# A helical minibinder against a Parapedobacter lipoprotein

Here is the target, a lipoprotein from Parapedobacter, or possibly one domain of it: MKHQSLVITFFIFTSTALILGCKKNDDLQALTGTIVDTGSPALDGCGWLFQVDDTFYYPVNLNEQFQKNGITVSITFKTLNGEHYCFAPSGTPGHPKIQLRSITLK

And here is the starting design, a minibinder of 77 residues: SELEQYQRRQLRLAQQHPELPVHQLEFMYQLMQRLVRWDAQQNQGQQPQQQQRLQRRYQRLLRRFLRVLQRRRREAQ

In silico complex, binder last:
Amino acid sequence: MKHQSLVITFFIFTSTALILGCKKNDDLQALTGTIVDTGSPALDGCGWLFQVDDTFYYPVNLNEQFQKNGITVSITFKTLNGEHYCFAPSGTPGHPKIQLRSITLK
Amino acid sequence: SELEQYQRRQLRLAQQHPELPVHQLEFMYQLMQRLVRWDAQQNQGQQPQQQQRLQRRYQRLLRRFLRVLQRRRREAQ
């Protein structure tokens, strides 16, 4: 009898949740972070980036209304293939490219 | 090294362009810190004495840039 009904109940709940969450990979990822003006390429800048902790993403479609340094935004996005490279030492990693699906001020 | 040359270039840009806003200098500093960590990761366990000397030079250049950045932060107050 030992906890068998409790274990069965957990399996039923988790199975139901998995069925409802059928969306997958190329689906929307969500993050909250900061829009950063990294400066002009002429001065080795990388343009507008989206920062979460130590990670900088390159949003290929950042609308001008959100091009303000230091604003906090919540985004949903898809990760694109490849990275965005700026002037940097050879072989260093670029910035992951993302396609914004939504963006809202926080 | 190529990373050392890059650090020296960023230091020159910061010194020659007083019009650069502080937040762009902060990005330059953060990026150089990431590149120094990345370089250490790529060379982990290879030629430890040479790597240690190189890392000391990178840290010295990071400190030089940080002094410029801190001066600019004070001036922006």
């Amino acid at each position: 009898m030992k906890h068998q009904s409790l274990v069965i109940t957990f399996f039923i709940f988790t199975s139901t949740a998995l069925i409802l969450g059928c969306k997958k990979n190329d689906d929307l990822q969500a993050l909250t972070g900061t829009i950063v003006d990294t400066g002009s390429p002429a001065l080795d800048g990388c343009g507008w980036l989206f920062q979460v902790d130590d990670t900088f993403y390159y949003p290929v479609n950042l609308n001008e209304q959100f091009q303000k340094n230091g604003i906090t935004v919540s985004i949903t996005f898809k990760t694109l293939n490849g990275e965005h490279y700026c002037f940097a030492p050879s072989g260093t990693p670029g910035h992951p490219k993302i396609q914004l699906r939504s963006i809202t001020l926080k | 090294s190529e990373l050392e040359q890059y650090q020296r270039r960023q230091l020159r840009l910061a010194q020659q362009h007083p019009e650069l806003p502080v937040h762009q200098l902060e990005f330059m500093y953060q990026l150089m810190q990431r590149l120094v960590r990345w370089d250490a990761q790529q060379n982990q366990g290879q030629q430890p004495q040479q790597q240690q000397r190189l890392q000391r030079r990178y840290q010295r250049l990071l400190r030089r840039f940080l002094r410029v950045l801190q001066r600019r932060r004070r001036e922006a107050q």

The site joined a patch of strands to several loops. The binder's first helix lay across the target loops carrying L43 and D44 and running from F87 to S90. Its second helix stretched from the target's strand residues D37, T38 and F56 to loop residues T92 and P93.

All the structures and binding outcomes here were predicted by a model, and none was measured in an experiment. A script chose the mutations, applying them each time to the best design so far, which I'll call the current lead.

## The helices against the loops

Let's begin with L13→A + W38→Y. Predicted binding was far weaker, and the starting design remained the current lead. Binder L13, in the first helix, had rested on target L43 and D44, while W38, in the second, had covered target G91, T92 and P93. The mutant could not be placed reliably on the target. Both side chains shrank, so lost nonpolar surface is a plausible cause, though we can't divide the blame.

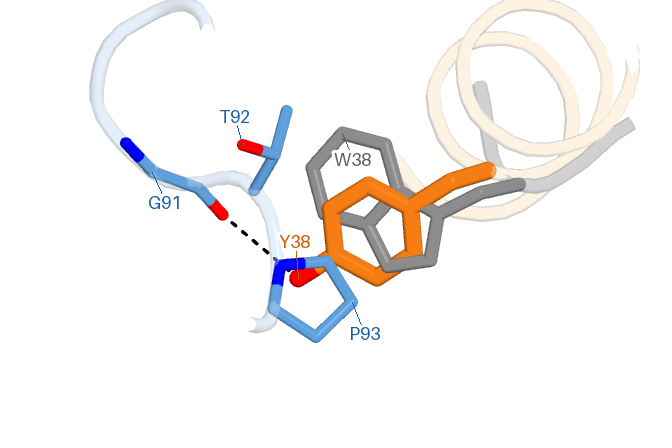
W38→Y beside target G91, T92 and P93, with the old side chain in gray, the new one in orange and target residues in blue. These views use one predicted model apiece and draw its polar contacts as dashes; only those that persist from model to model count as bonds in the text.

The next design carried Y6→F alone, and it was predicted to be harmful. This first-helix ring lost its hydroxyl but still lay against target F87, A88 and P89. Nearby, binder E2 slipped off target P89, and binder R9 off target F87. The cost may have come through those neighbours, since the ring's own contacts didn't explain it.

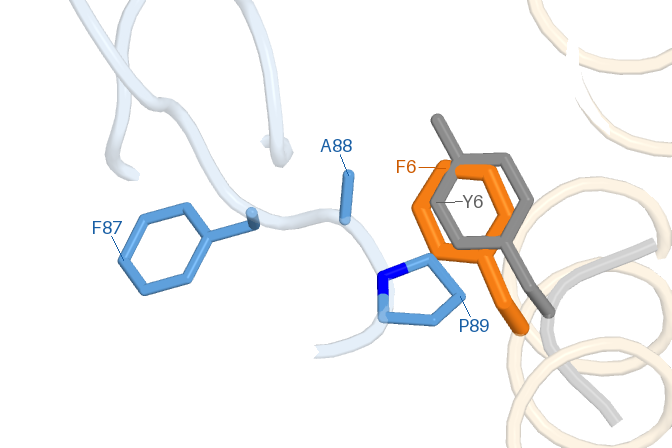
Y6→F with target F87, A88 and P89.

With F27→T + R34→K, predicted binding was about the same, so the current lead stayed. Both positions belong to the second helix. The phenylalanine had spanned target T38, L49 and F56, whereas threonine reached only T38. Lysine kept the arginine's hydrogen bond to the backbone of target D54 and also leaned on D54 and F56. Binder L31 met target F56 as well, so other side chains may have made up for the missing ring.

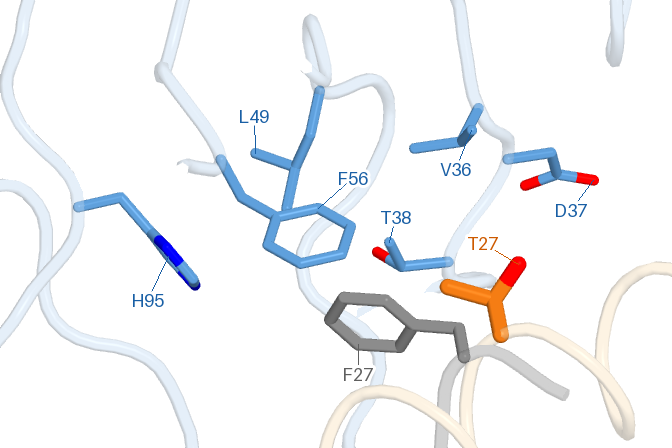
F27→T among target residues including T38, L49 and F56.

What about L13→F? It weakened predicted binding. Leucine had touched both L43 and D44 of the target, and the ring kept only L43. New contacts appeared elsewhere, including hydrogen bonds to the target backbone, but binder Q10 lost its bond to target D44 and binder H17 left target L43. In this setting, the larger side chain seems to have disturbed the fit around that loop.

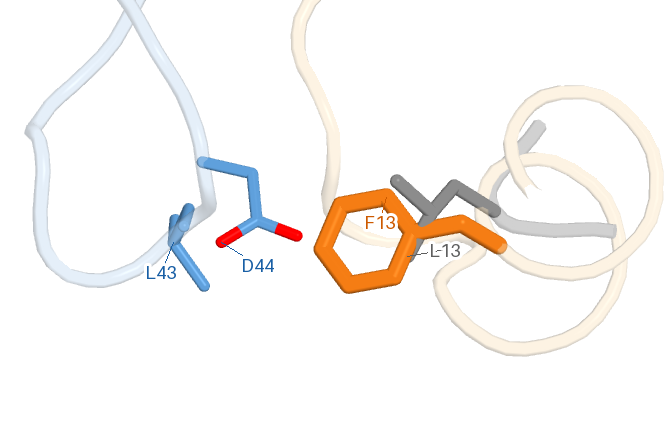
L13→F next to target L43 and D44.

Then came E2→W + L3→E + L35→F, a combination predicted to be harmful. At the start of the first helix, E2 had hydrogen-bonded to target S90. Tryptophan gave that up and lay along target F87, A88 and P89, while the new E3 bonded to S90 from a position that had only grazed P89. In the second helix, residue 35 kept target P89 but traded T92 for S90, and binder W38 left target T92 and P93. The rearranged grip on this loop was apparently a poorer one, though no single mutation can be blamed.

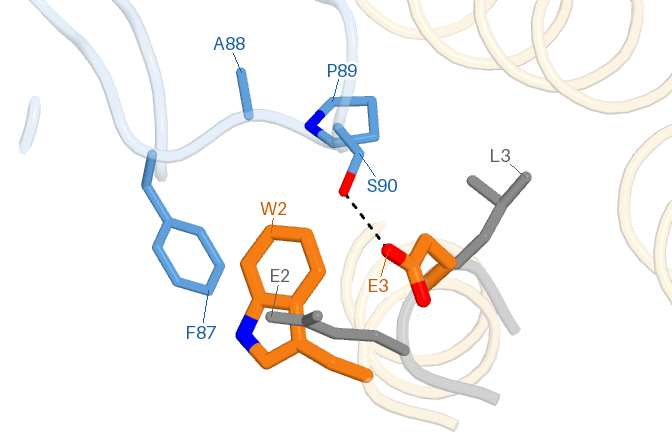
E2→W + L3→E by target F87, A88, P89 and S90, with the old binder laid onto the new pose.

## The strand patch and its surroundings

For L3→R + F27→L, predicted binding was much weaker. Binder L3 had only brushed target P89, while F27 had been seated on target T38, L49 and F56. No trustworthy arrangement of the complex emerged, so I can't say whether the added charge, the smaller side chain or their combination was responsible.

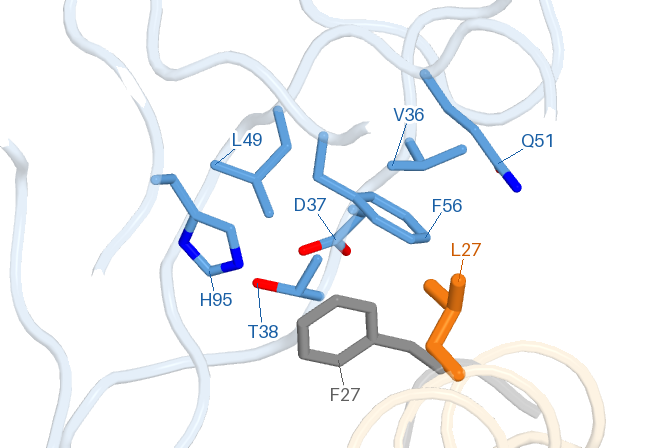
F27→L near target residues including T38, L49 and F56.

F27→H, on its own, gave weaker predicted binding. Histidine still met target T38 and F56 but no longer reached L49, and farther along the helix W38 lost target T92. A smaller, more polar ring may have been a poorer cover for this largely nonpolar patch. The starting design was still the current lead.

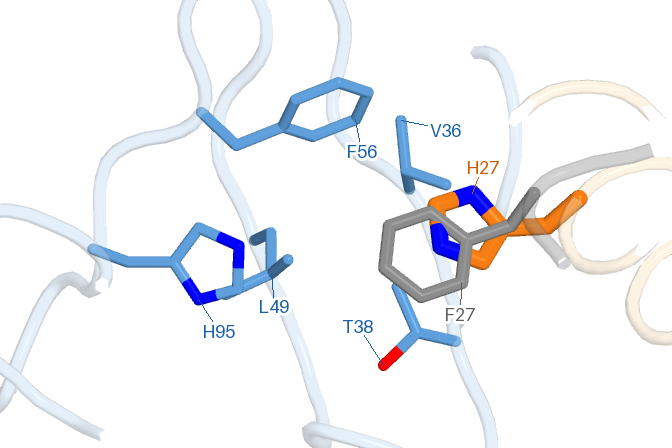
F27→H with target V36, T38, L49, F56 and H95.

Now consider Y6→F + L20→K + F27→L. Predicted binding was stronger, and all three mutations were carried forward in a new current lead. Binder F6 stayed on target F87, A88 and P89. K20, in the loop between the helices, touched target L43 as leucine had, which lysine's long hydrocarbon stem allows. L27 kept target T38 and F56 but not L49.

These contacts don't explain the gain. Recall that Y6→F had been predicted harmful alone, as had F27→L in company with L3→R. It's tempting to credit L20→K, but no design tested it separately, and the mutations may have depended on one another.

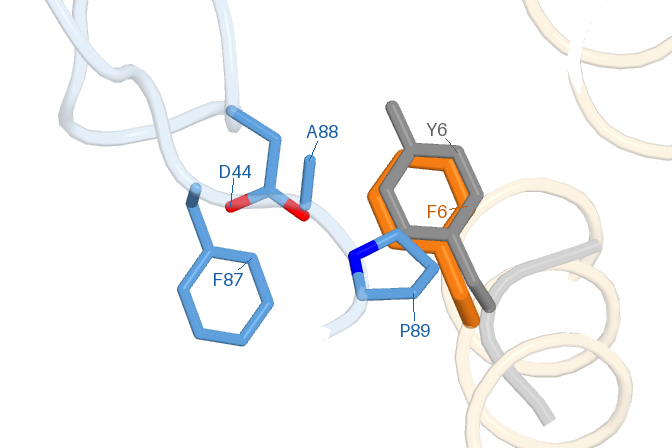
Y6→F alongside target D44, F87, A88 and P89.

From there, H23→L + L27→T was predicted to be very harmful. Binder H23, early in the second helix, had hydrogen-bonded to the backbone of target D37. A leucine side chain can't do that, and it retained only the contact with target N69. T27 moved from target T38 and F56 to V36, and binder Q10 lost its bond to target D44. Since threonine at 27 had been tolerated in another combination, I'd suspect the lost histidine bond, without being able to isolate it.

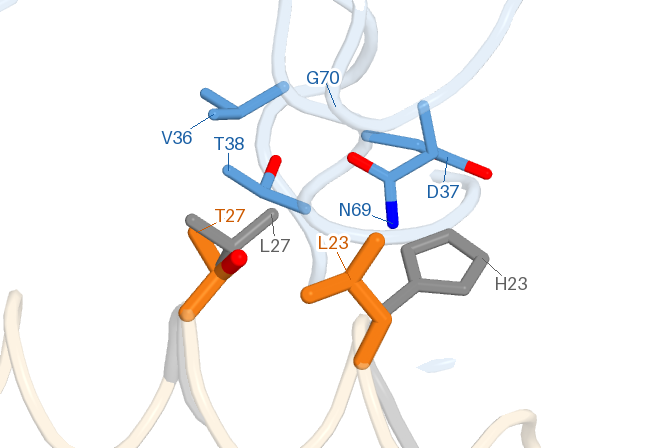
H23→L + L27→T near target V36, D37, T38 and N69, with the old binder laid onto the new pose.

The design with R9→Q + Q24→L + D39→Q had far weaker predicted binding. In the first helix, R9 had formed a salt bridge with target D44 and rested on F87. In the second, Q24 had hydrogen-bonded to target D37 and fitted against T38 and G39, while binder D39 had no lasting contact. The model found no convincing placement for the mutant. Removing polar partners from both target aspartates is a likely reason.

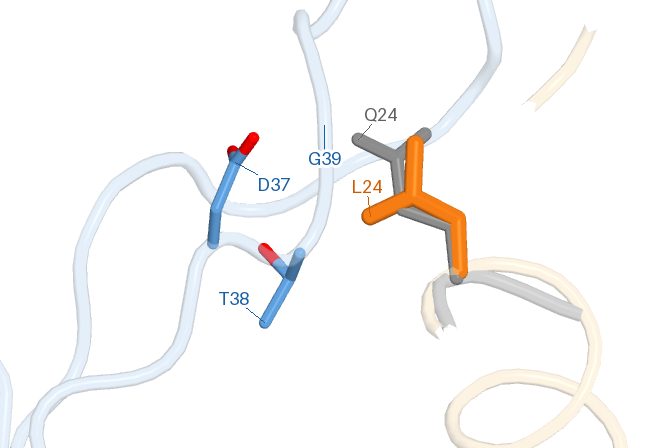
Q24→L by target D37, T38 and G39, with the variant laid onto the earlier design's pose.

## Along the proline-bearing loop

Next was E2→Q + L3→F + R9→K, and predicted binding was weaker than for the current lead. Q2 lost the glutamate's hydrogen bonds to target S90, and F3 only skimmed target P89, where L3 had by now been resting. K9 preserved the salt bridge to target D44 but lost the contact with F87. Binder L35 also came off target P89. Together, these changes suggest a looser hold on the loop, even with the positive charge at position 9 intact.

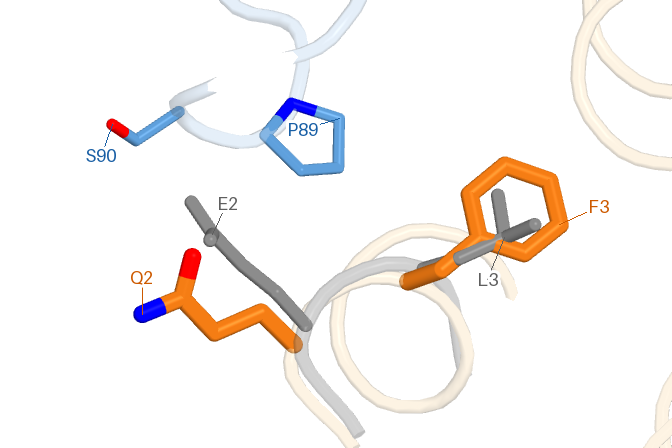
E2→Q + L3→F beside target P89 and S90, with the old binder laid onto the new pose.

The pair L13→F + W38→R was predicted to be helpful, and both mutations joined the current lead. This time F13 lay against both L43 and D44 of the target. At position 38, tryptophan's contacts with target G91 and P93 gave way to a hydrogen bond from arginine to the backbone of G91. An exposed loop backbone is a natural partner for a long hydrogen-bond donor. Still, we can't give arginine all the credit, because the binder had changed elsewhere since L13→F was tried alone, and the ring now fitted differently.

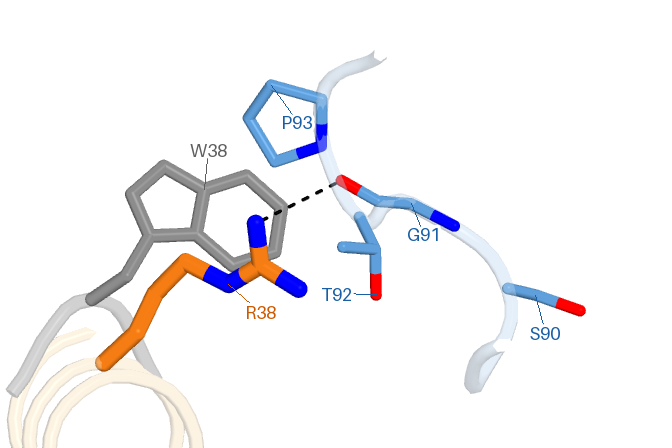
W38→R with target S90, G91, T92 and P93.

Then L31→K strengthened predicted binding, and this design became the current lead. The leucine, in the second helix, had hardly reached target T92. Lysine came near target C46, C86, F87 and A88, also only lightly, so its own contacts offer little explanation. Elsewhere, binder H23 exchanged a hydrogen bond to target N69 for closer engagement with D37, including a new hydrogen bond, and binder L27 shifted from target F56 to V36. Perhaps the helix settled better on the strands.

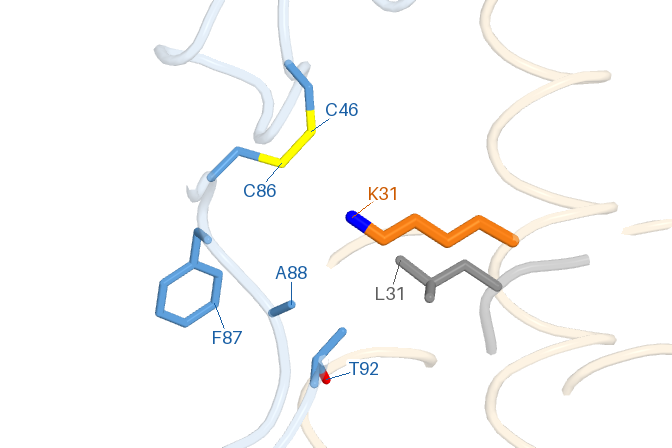
L31→K amid target C46, C86, F87, A88 and T92.

## The target's aspartates, D44 and D37

With R9→Y, predicted binding was much weaker. Arginine had paired its charge with target D44 while lying against F87. Tyrosine offers a flat surface but no positive charge, and the binder no longer had a dependable position on the target. Because this was a lone mutation, it points directly to position 9, probably through the lost salt bridge.

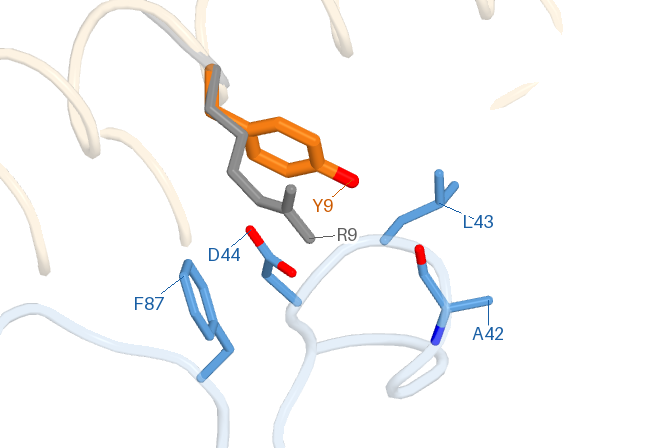
R9→Y near target A42, L43, D44 and F87, with the variant laid onto the earlier design's pose.

And Q24→K? It was predicted to be very harmful. Glutamine had bonded to target D37 while sitting close against T38 and G39. You might expect lysine to suit a neighbouring aspartate, yet the model couldn't settle on a complex. My inference is that this spot needed the amide's shape and hydrogen-bonding pattern more than an opposite charge.

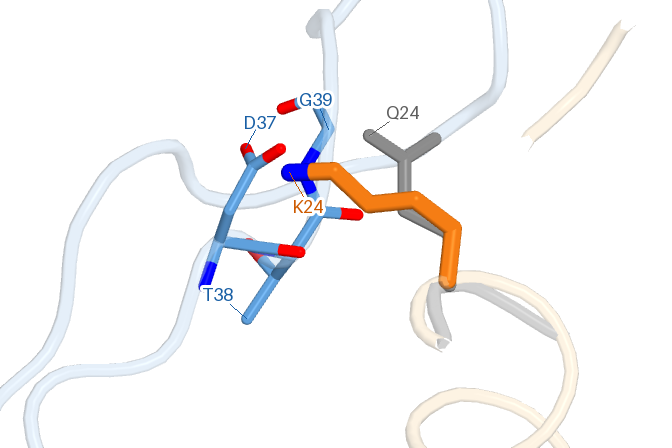
Q24→K at target D37, T38 and G39, with the variant laid onto the earlier design's pose.

The combination R9→K + Q24→E + R34→I left predicted binding far weaker, and the current lead stood. Binder R9 had engaged target D44 and F87, Q24 had bonded to target D37, and R34 had lain on target D54 and F56. There was no reliable new structure to inspect. Glutamate at 24 would have put a negative charge beside the target's aspartate, which could well repel it, although the other mutations may have contributed.

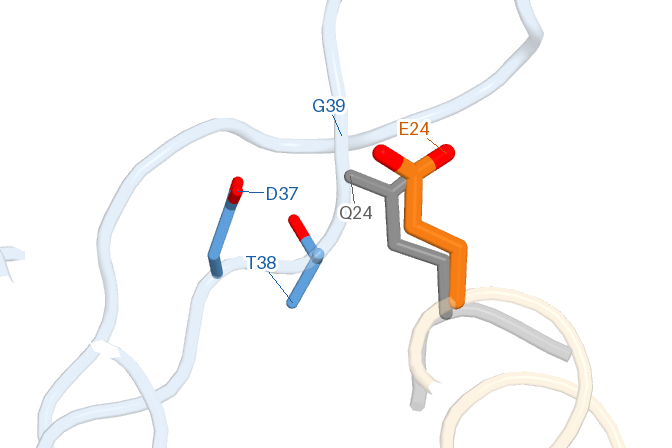
Q24→E with target D37, T38 and G39.

## The interface as a whole

The best design overall was the one produced by L31→K. It carried Y6→F + L13→F + L20→K + F27→L + L31→K + W38→R. Its predicted binding was far stronger than that of the starting design, and its interface was modelled with confidence.

Here is its sequence: SELEQFQRRQLRFAQQHPEKPVHQLELMYQKMQRLVRRDAQQNQGQQPQQQQRLQRRYQRLLRRFLRVLQRRRREAQ

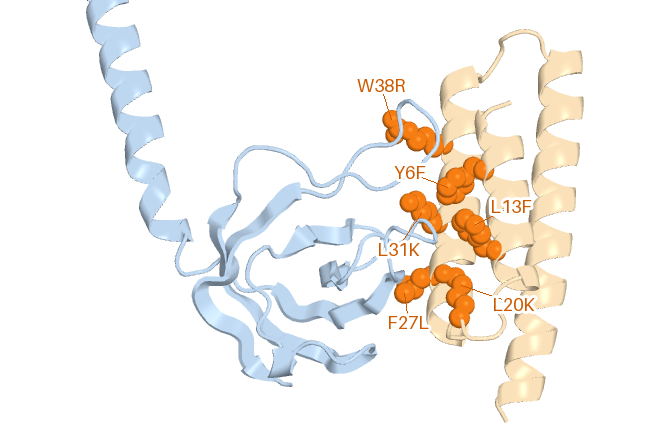
The whole final complex, with the target in pale blue, the binder in pale orange and the side chains that differ from the start as orange spheres.

So what does this target want? The predictions most clearly favored well-fitted partners for its aspartates: arginine at binder position 9 for target D44, supported by Q10, and glutamine at 24 for target D37, supported by H23.

Around these, they favored an aromatic ring at binder position 6 over target F87 to P89, and a sizeable nonpolar residue at 13 against target L43. Leucine served at 27 on the strands and at 35 against target P89 and T92. The preferred residue at 6, 13 and 27 appeared to depend on the rest of the binder.

Elsewhere, the favored design used charged side chains. Binder E2 bonded to target S90, R34 lay on target D54 and F56, R37 formed a salt bridge with target D54, and R38 ended up against target P93. Lysine was preferred to leucine at 31 despite little direct contact.

As for what to avoid, the predictions argued against removing the charge at binder position 9 or replacing the amide at 24, even with a complementary charge. Less directly, since the evidence came from combined mutations, they also disfavored shrinking 13 and 38 together or giving up the hydrogen bonds made by E2 and H23.